Side-chain replacements in a minibinder against a beta-ketoacyl synthase-like protein

The binder covers a surface made of an exposed beta strand and the helices and loops beside it, on a bacterial beta-ketoacyl synthase-like N-terminal domain-containing protein. The 79-residue binder pairs its first strand with that target strand and rests its first helix nearby. All structures and binding effects here are computational estimates that only experiments could confirm.

Target sequence: MIQFQISKWAAWAPGLHEQSSWLAYLAAPHTPAGDENPTLSEMPSMLRRRVGRLGKMALQVAYWASEEITPCPVIFASRYGDMAQSVDQLSQLALSHAVSPTAFSMSVHNAISALFSIARKDTGSYTAIAAGQETTEAAFTEALALLADGAASVLLVFYEEPLPQPHPIFADTPEFPHAFACQLVKAEQGISLCSKSCGQNQTNDDLPGSIAALRFLLSDQPEYQHTVGTRTWVWQRHV

Starting binder: GGGSVRFIIIFHMKRKPPGTADMTATIYVFDFEDGDDEVVDVPVNPEVNFLLDILAHPFVTDNKDLAFEIVRLIKRAAQ

A model of the two together, with the target as the first chain:
């Protein structure tokens, strides 16, 4: 079983930009709010102008967590991506029977990864993942596989925004705009992630999946469990 | 969640110099009702990308027949 540790991390939400603010927030969580956008000054302005708020959030933490690091595999993960744009495209299809596949193909799931790759002039591979309530664990699982295959490190980037109307009835965690990035390296004694079957559903969590994982990663807790349907993910710290 | 099907959608992109890319997607389908797990590998074009974003929609993931129809359309669009 491969164990890992994080060597660098960054996160963004309205009013929460720096590591110290995030540590304070995680000790006493409540819902962040606000209309601010990340500046994303690290990205060339030609590319930056084509990126909406959600993409700016994801790219901002990606830059912060990748500073001065040798190019490595990158995984971008979002449960819903740009659901507002997706809903708009579906509404246009229902009303007019016409959808621009090119406009929809610039959705956040793979466009952010492509823009980051272009801006870094990176000729390597990148990955984007969507796996519903298990999106965080799916991304970490893919990263662990890359480490096992010989990658020295992997950059993970999580990003999400509140579901658009009428979709809030599908929300199963508190919703706020957020992004989180971290570098993963193999560790002799670190954290392991695995899943097991269970017969119990769990429908409510106190934080979005990636932020709950961040809380565990930054803590000294020996274990974190996340149950989705009949599957329980076990994050275990080895001392 | 009461969904019986889950999807893991993985986009792979490898850039060719300068500024070109081959993009593929892998869809892992886990069917807990019928046990019909599937792995679908496809090239990504604009129509495939549109359908992949629809597949992630909560309304689709709670409807097995609709989700599998979207997967079928993805396979067709990728040809």
């Amino acid at each position: 079983m491969i164990q890992f540790q994080i060597s660098k991390w960054a996160a963004w939400a309205p009013g929460l930009h720096e590591q110290s603010s995030w540590l304070a927030y995680l000790a006493a969580p409540h819902t962040p709010a606000g209309d601010e956008n990340p500046t994303l000054s690290e990205m060339p302005s030609m590319l930056r102008r084509r990126v909406g708020r959600l993409g700016k959030m994801a790219l901002q933490v990606a830059y912060w967590a990748s500073e001065e690091i040798t190019p490595c595999p990158v995984i971008f993960a979002s449960r819903y991506g740009d659901m507002a744009q997706s809903v708009d495209q579906l509404s246009q299809l229902a009303l007019s029977h016409a959808v621009s596949p090119t406009a929809f193909s610039m959705s956040v799931h793979n466009a952010i990864s492509a823009l980051f790759s272009i801006a870094r002039k990176d000729t390597g591979s990148y990955t984007a993942i969507a796996a519903g309530q298990e999106t965080t664990e799916a991304a970490f699982t893919e990263a662990l596989a890359l480490l096992a295959d010989g990658a020295a490190s992997v950059l993970l980037v999580f990003y999400e925004e509140p579901l658009p109307q009428p979709h809030p009835i599908f929300a199963d965690t508190p919703e706020f705009p957020h992004a989180f990035a971290c570098q993963l390296v193999k560790a002799e004694q670190g954290i392991s992630l695995c899943s097991k079957s269970c017969g119990q559903n769990q429908t409510n969590d106190d934080l979005p999946g990636s932020i709950a994982a961040l809380r565990f990663l930054l803590s000294d807790q020996p274990e974190y469990q996340h149950t989705v349907g009949t599957r329980t993910w076990v994050w275990q710290r080895h001392v | 969640g009461g969904g019986s099907v889950r999807f893991i959608i993985i986009f792979h992109m490898k850039r060719k110099p300068p500024g070109t890319a081959d993009m593929t997607a892998t869809i892992y389908v886990f069917d807990f009702e019928d046990g019909d797990d599937e792995v679908v590998d496809v090239p990504v074009n604009p129509e495939v990308n549109f359908l992949l974003d629809i597949l992630a929609h909560p309304f689709v993931t709670d409807n097995k027949d609709l989700a599998f129809e979207i997967v079928r359309l993805i396979k067709r669009a990728a040809q």

Each trial modifies the running best, initially the starting binder, and is judged against it by predicted binding. Replacements carry forward only when a trial is superior. Replaced residues always belong to the binder, and the partners they contact belong to the target.

1. How does F11N/K14T fare? Phe11 pairs backbones with target Ala128 and lies against it, His109 and Asn110, while Lys14 grazes Ser125. Result: The variant is inferior by the score. It cannot be placed reliably on the target, so its contacts are unknown, though losing the aromatic ring is a plausible cause.

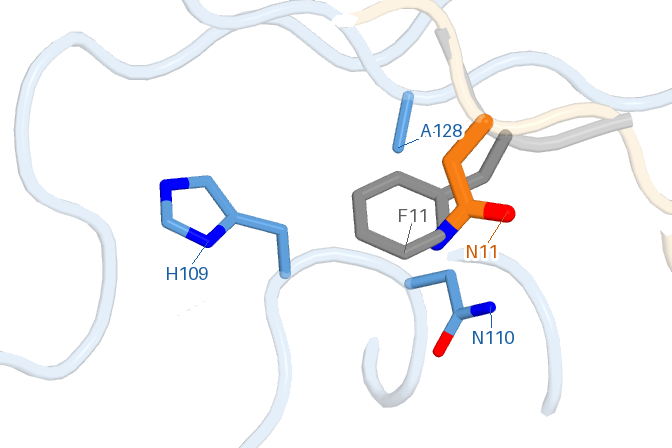
F11N beside target His109, Asn110 and Ala128, with the old side chain gray, the new one orange and target residues blue. Only one of the repeated predictions is pictured each time, with dashes for its possible hydrogen bonds; only those that persist from model to model count as bonds in the text.

2. What follows from G1Q/M13Q/K14T? Gly1 has no lasting partner, Met13 touches target Ala114 and pairs backbones with Tyr126, and Lys14 grazes Ser125. Result: The score is about level. Gln13 trades Ala114 for packing against Tyr126 and keeps the backbone bond, which may explain the tolerance. Contacts at the other two positions are unchanged.

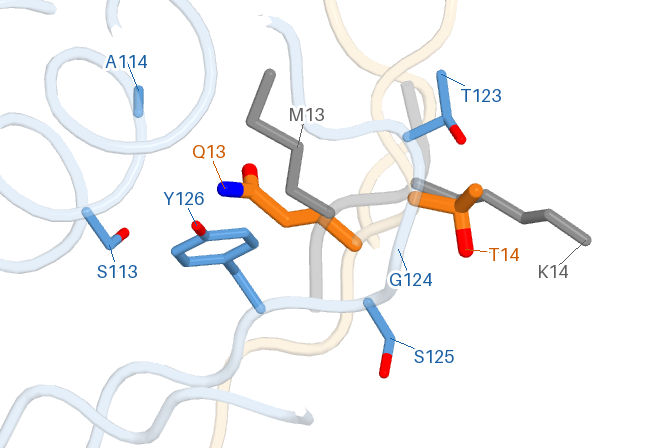
M13Q/K14T near target Ala114, Ser125 and Tyr126.

3. What does I10K/D53N do, given that Ile10 rests on target Thr127 and Ile129 and Asp53 hydrogen-bonds to Ser107 and His109? Result: The two designs are comparable by the score. Lys10 forms a salt bridge with Glu142, while Asn53 loses the hydrogen bonds and leans on Val108. A gain and a loss may be cancelling.

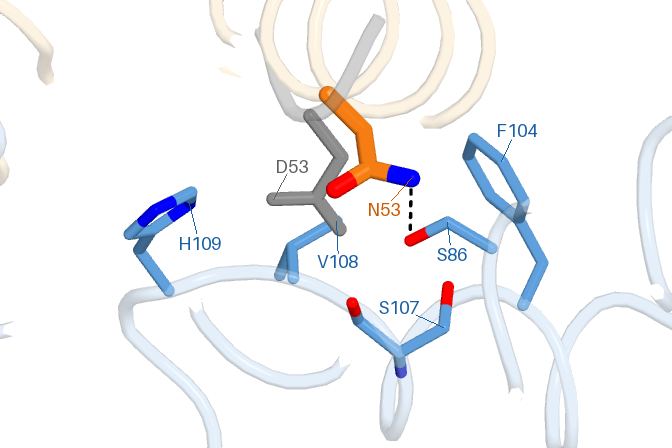
D53N beside target Ser107, Val108 and His109.

4. How does K14R/A21F compare? Lys14 only brushes target Ser125, and Ala21, on the binder's second strand, has no stable contact. Result: Far superior by the score, this becomes the running best. Arg14 hydrogen-bonds to the Thr123 backbone and lies along Gly124 and Ser125, while Phe21 covers Met106, Ala114 and Ile118. Both the loop contact and the burial of nonpolar surface could contribute.

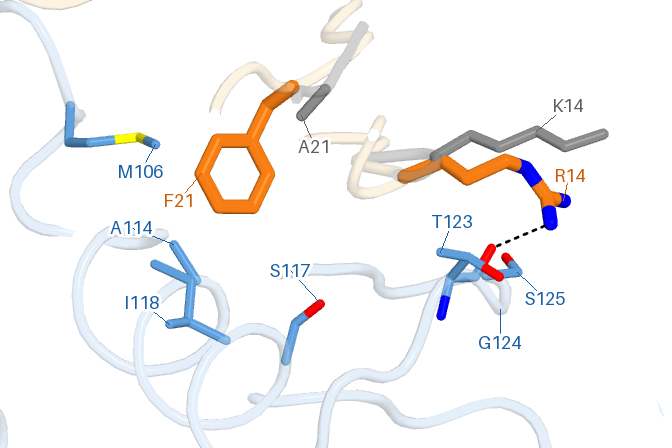
K14R/A21F with target Met106, Ala114, Ile118 and Thr123.

5. What happens with D53V? Asp53, in the binder's first helix, hydrogen-bonds to target Ser107 and the Val108 backbone. Result: By the score, the variant is far inferior. Val53 touches Ser86 instead. Valine's side chain cannot hydrogen-bond, so the helix probably loses a polar anchor to the target loop.

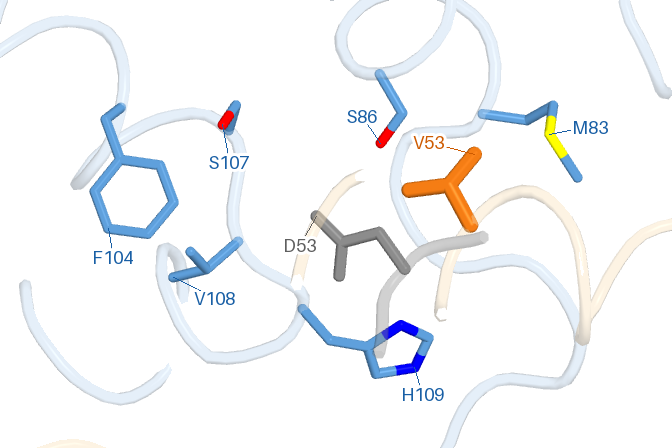
D53V among target Ser86, Ser107 and Val108.

6. What is the effect of R15L, where Arg15 lies against target Ile118 and Lys121? Result: The replacement is superior by the score and joins the running best. Leu15 keeps the Ile118 contact. Leucine likely suits that nonpolar neighbor while removing a positive charge from beside Lys121.

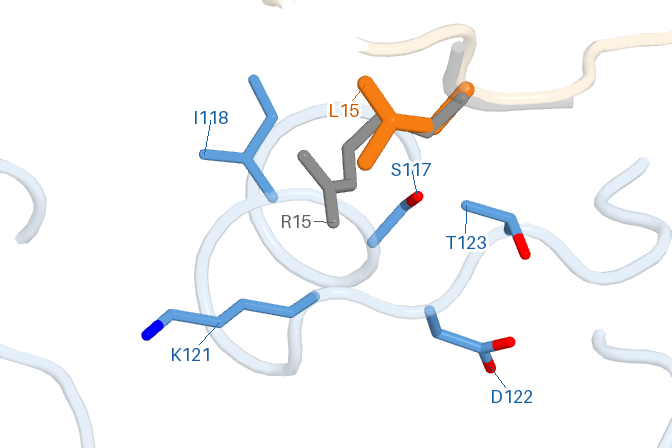
R15L next to target Ile118 and Lys121.

7. Where does F21A/N49H/A56G stand? Phe21 covers target Ala114 and Ile118, Asn49 touches Ser107 and bonds to the backbone of Phe104 and Ser105, and Ala56 meets His109. Result: It is far inferior by the score, with no dependable binding arrangement. Lost packing, disturbed hydrogen bonds and a helix loosened by glycine are all possible causes.

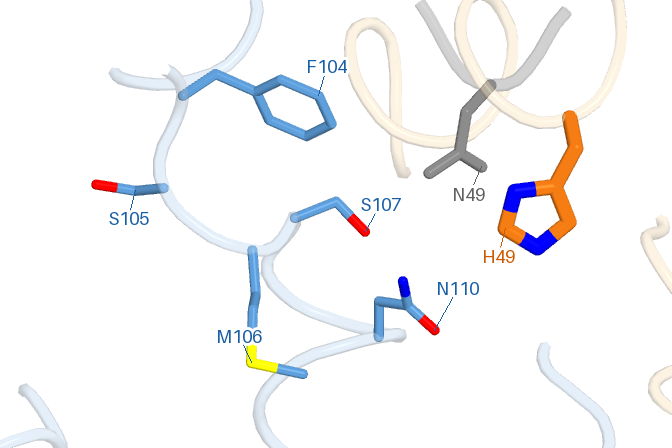
N49H near target Phe104, Ser105 and Ser107.

8. How does R6D/I8Y/R14P perform? Arg6 forms a salt bridge with target Glu134, Ile8 touches Ala131 and Ala138, and Arg14 bonds to the Thr123 backbone. Result: This combination is far inferior by the score. Tyr8 gains a hydrogen bond to Glu134, but Asp6 puts a like charge near that glutamate and Pro14 loses hold of the loop. Repulsion and a proline in the pairing strand probably outweigh any gain.

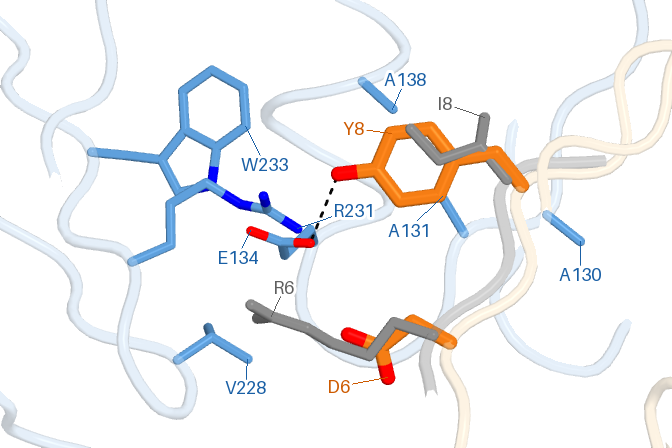
R6D/I8Y with target Ala131, Glu134 and Ala138.

9. What comes of R14S/D53Q? Arg14 contacts target Thr123 and Gly124, and Asp53 bonds to Ser107 and the Val108 backbone. Result: The score marks the pair as far inferior. Ser14 only skims its loop, and Gln53 bonds to His109 in place of the earlier hydrogen bonds. Either loss could account for the drop.

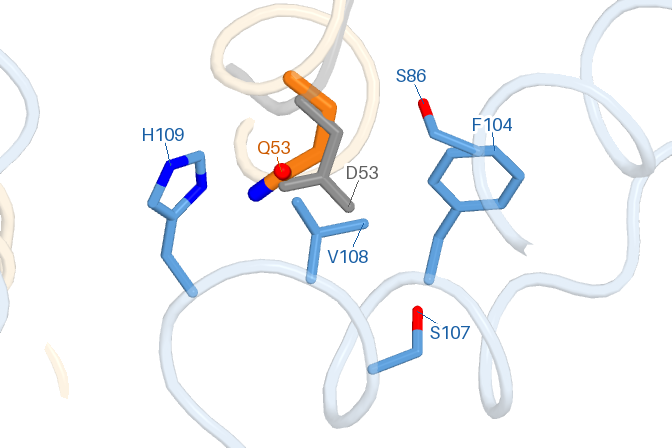
D53Q beside target Ser107, Val108 and His109.

10. How does I10T/N49D rank? Ile10 rests on target Ile129, while Asn49 bonds to the backbone of Phe104 and Ser105. Result: It proves far inferior by the score. Thr10 hardly reaches the target strand, and Asp49 bonds instead to Asn110 and the Ser107 backbone. Thinner packing or the cost of partly burying a charge may be responsible.

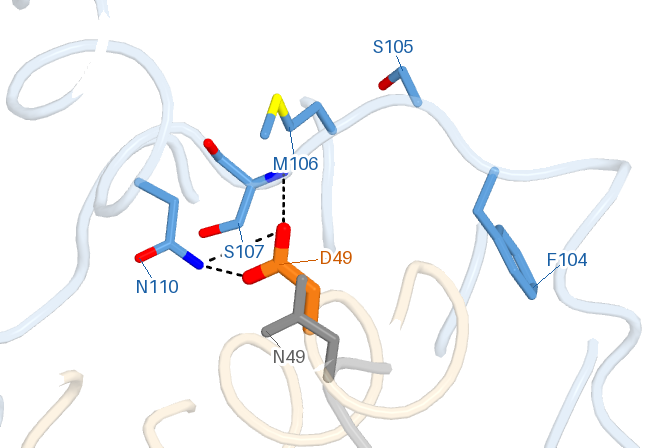
N49D among target Phe104, Ser105, Ser107 and Asn110.

11. What does F7V/I10K/F32E bring? Phe7 brushes target Ala130 and Ala131, Ile10 rests on Ile129, and Phe32 has no regular partner. Result: The variant is superior by the score, and all three replacements enter the running best. Lys10 keeps the Ile129 contact and adds a salt bridge with Glu142. Val7 and Glu32 make only glancing contacts, so the bridge is the likeliest contributor, although it is not tested alone.

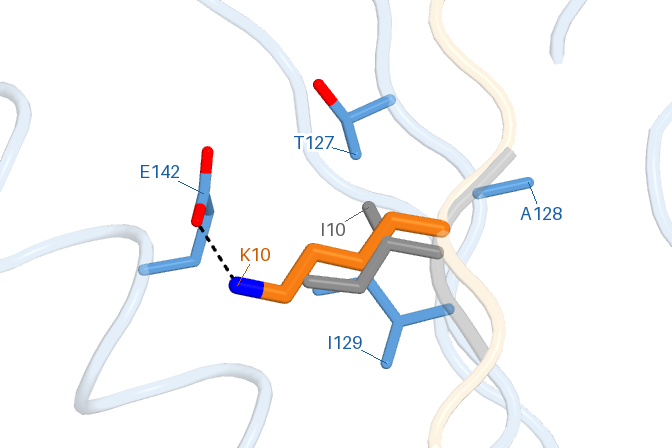
I10K with target Ile129 and Glu142.

12. How does F21I/N49L/F50N turn out? Phe21 covers target Ala114, Ser117 and Ile118, Asn49 bonds to Asn110, and Phe50 lies against Gln89 and Val99. Result: The design is far inferior by the score. Ile21 scarcely reaches Ala114, Leu49 exchanges the hydrogen bond for contact with Met106, and Asn50 keeps only Gln89. Removing two rings together may leave too little packing.

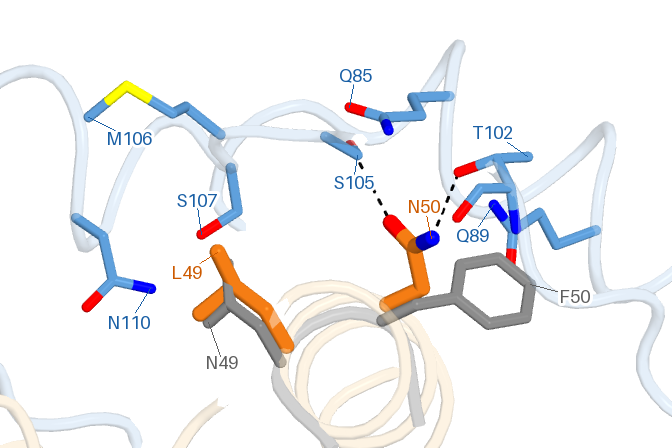
N49L/F50N near target Gln89, Met106 and Asn110.

13. What follows from L15I/D53Y? Leu15 touches target Ile118, Lys121 and Asp122, and Asp53 bonds to Ser107 and the Val108 backbone. Result: By the score, this pair is far inferior. Ile15 keeps only Ile118, Tyr53 spreads over Met83, Ser86, Leu90 and Val108, and the binder shifts position. The ring's packing seems a poor substitute for aspartate's hydrogen bonds, though Ile15 may also cost something.

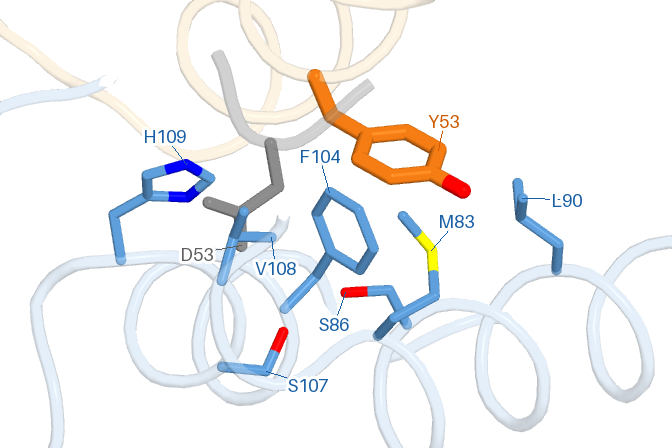
D53Y among target Met83, Ser86, Leu90 and Val108.

14. Where does F21L/N49S/I54L land? Phe21 covers target Ala114, Ser117 and Ile118, Asn49 contacts Ser107 and Asn110, and Ile54 touches Leu90. Result: It roughly ties the running best by the score. Leu21 moves to Val99, Thr102 and Ala103, Ser49 bonds to the backbone from Ser105 to Ser107, and Leu54 has no stable partner. The new contacts may offset those lost.

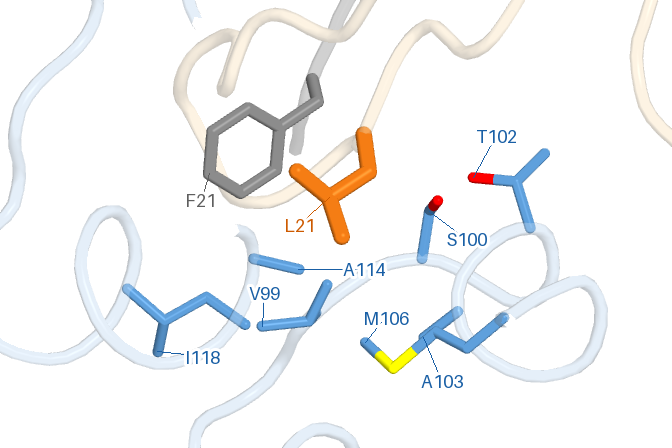
F21L with target Val99, Ala103, Ala114 and Ile118.

15. What does M13Q/F21L/N49Y do? Met13 sits among target Asn110, Ser113, Ala114 and Tyr126, Phe21 covers the helix around Ala114, and Asn49 bonds to Asn110. Result: The variant is inferior by the score. Gln13 adds hydrogen bonds to that helix, but Leu21 only grazes it, and Tyr49 lies on Ser107, Val108 and Ala111 without the Asn110 bond. Gln13 and Leu21 each appear in an earlier neutral trial, so Tyr49 or the combination is the likelier cause.

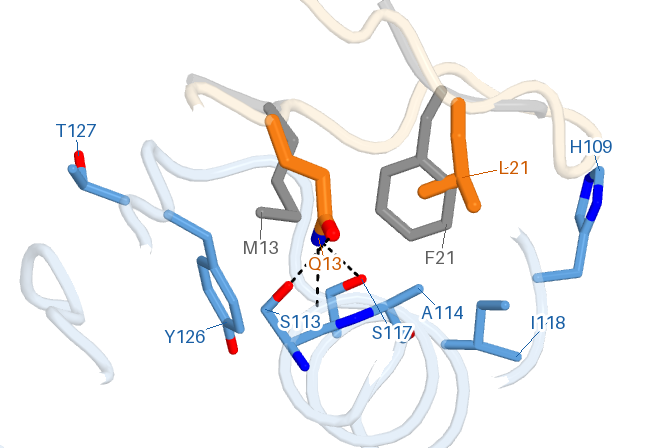
M13Q/F21L beside target Ser113, Ala114, Ser117 and Tyr126.

16. How does I8V/K10D/P58I fare? Ile8 touches target Ala131, Lys10 pairs with Glu142, and Pro58 rests against Tyr80 and Phe170. Result: The score rates it inferior. Val8 keeps Ala131, but Asp10 brings negative charge close to Glu142 and Ile58 loses both aromatic partners. Repulsion and lost packing are each plausible reasons.

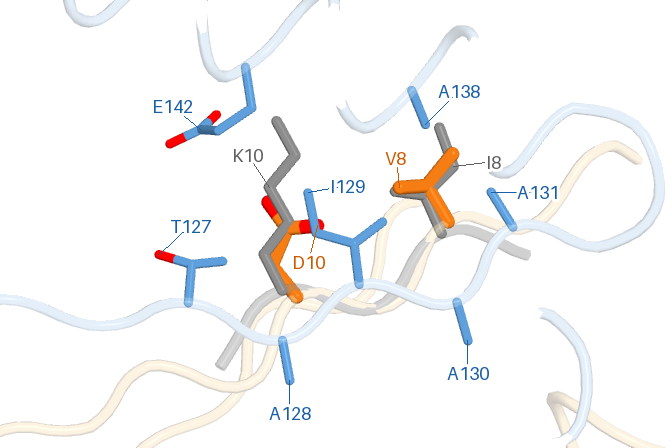
I8V/K10D near target Ile129, Ala131 and Glu142.

17. What is the effect of H57I, where His57, in a binder loop, touches target Met83 and Leu90? Result: The score is essentially unchanged, so histidine stays. Ile57 and binder Phe59 both meet Ile169, while binder Pro58 loses Phe170. One set of packing contacts appears to substitute for another.

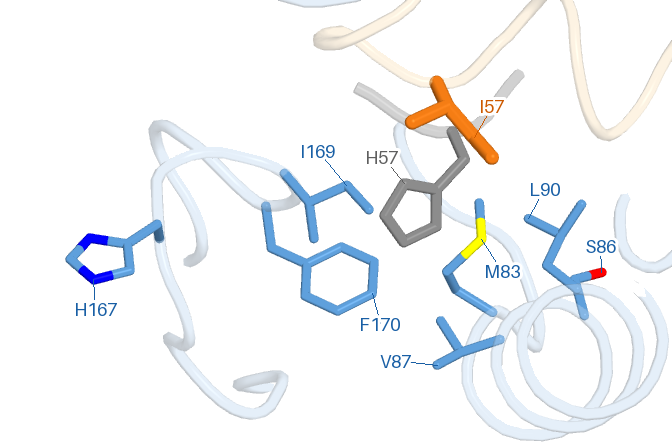
H57I among target Met83, Leu90, Ile169 and Phe170.

The overall best is the design from trial 11. It carries F7V/I10K/K14R/R15L/A21F/F32E and is far superior to the start by the score, with a confidently predicted interface.

Final binder: GGGSVRVIIKFHMRLKPPGTFDMTATIYVFDEEDGDDEVVDVPVNPEVNFLLDILAHPFVTDNKDLAFEIVRLIKRAAQ

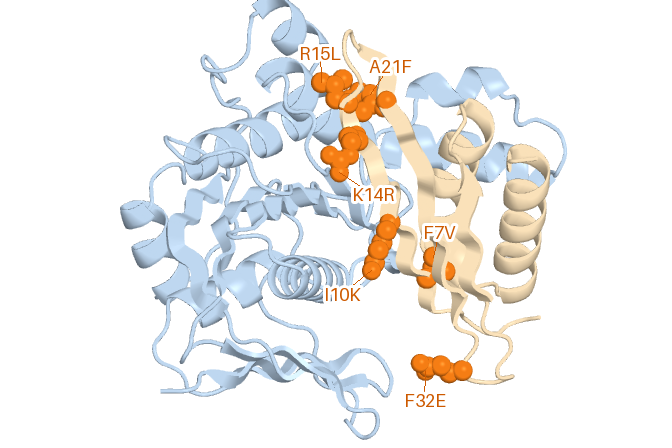
The final complex, with the target pale blue, the binder pale orange and side chains that differ from the start as orange spheres.

For this target, the predictions favor a binder strand whose positions 9, 11 and 13 pair backbones with target Ala130, Ala128 and Tyr126, with Phe11 adding aromatic packing. Along that strand they favor positive side chains at 6 and 10, facing target Glu134 and Glu142, arginine at 14 reaching the Thr123 backbone, and leucine at 15 against Ile118. Phenylalanine at 21 covers the target helix around Ala114, though leucine is tolerated in one combination.

In the binder's first helix, the predictions favor aspartate at 53 and a small, neutral hydrogen-bonding residue at 49, both near target Ser107, with Phe50 supplying packing. Only the preferences at 15 and 53 are backed by single replacements, and the rest are inferred from combinations. The changes to avoid appear to be acidic residues facing the target's glutamates, proline in the pairing strand, small side chains in place of interface rings, and nonpolar or bulky groups at 49 and 53.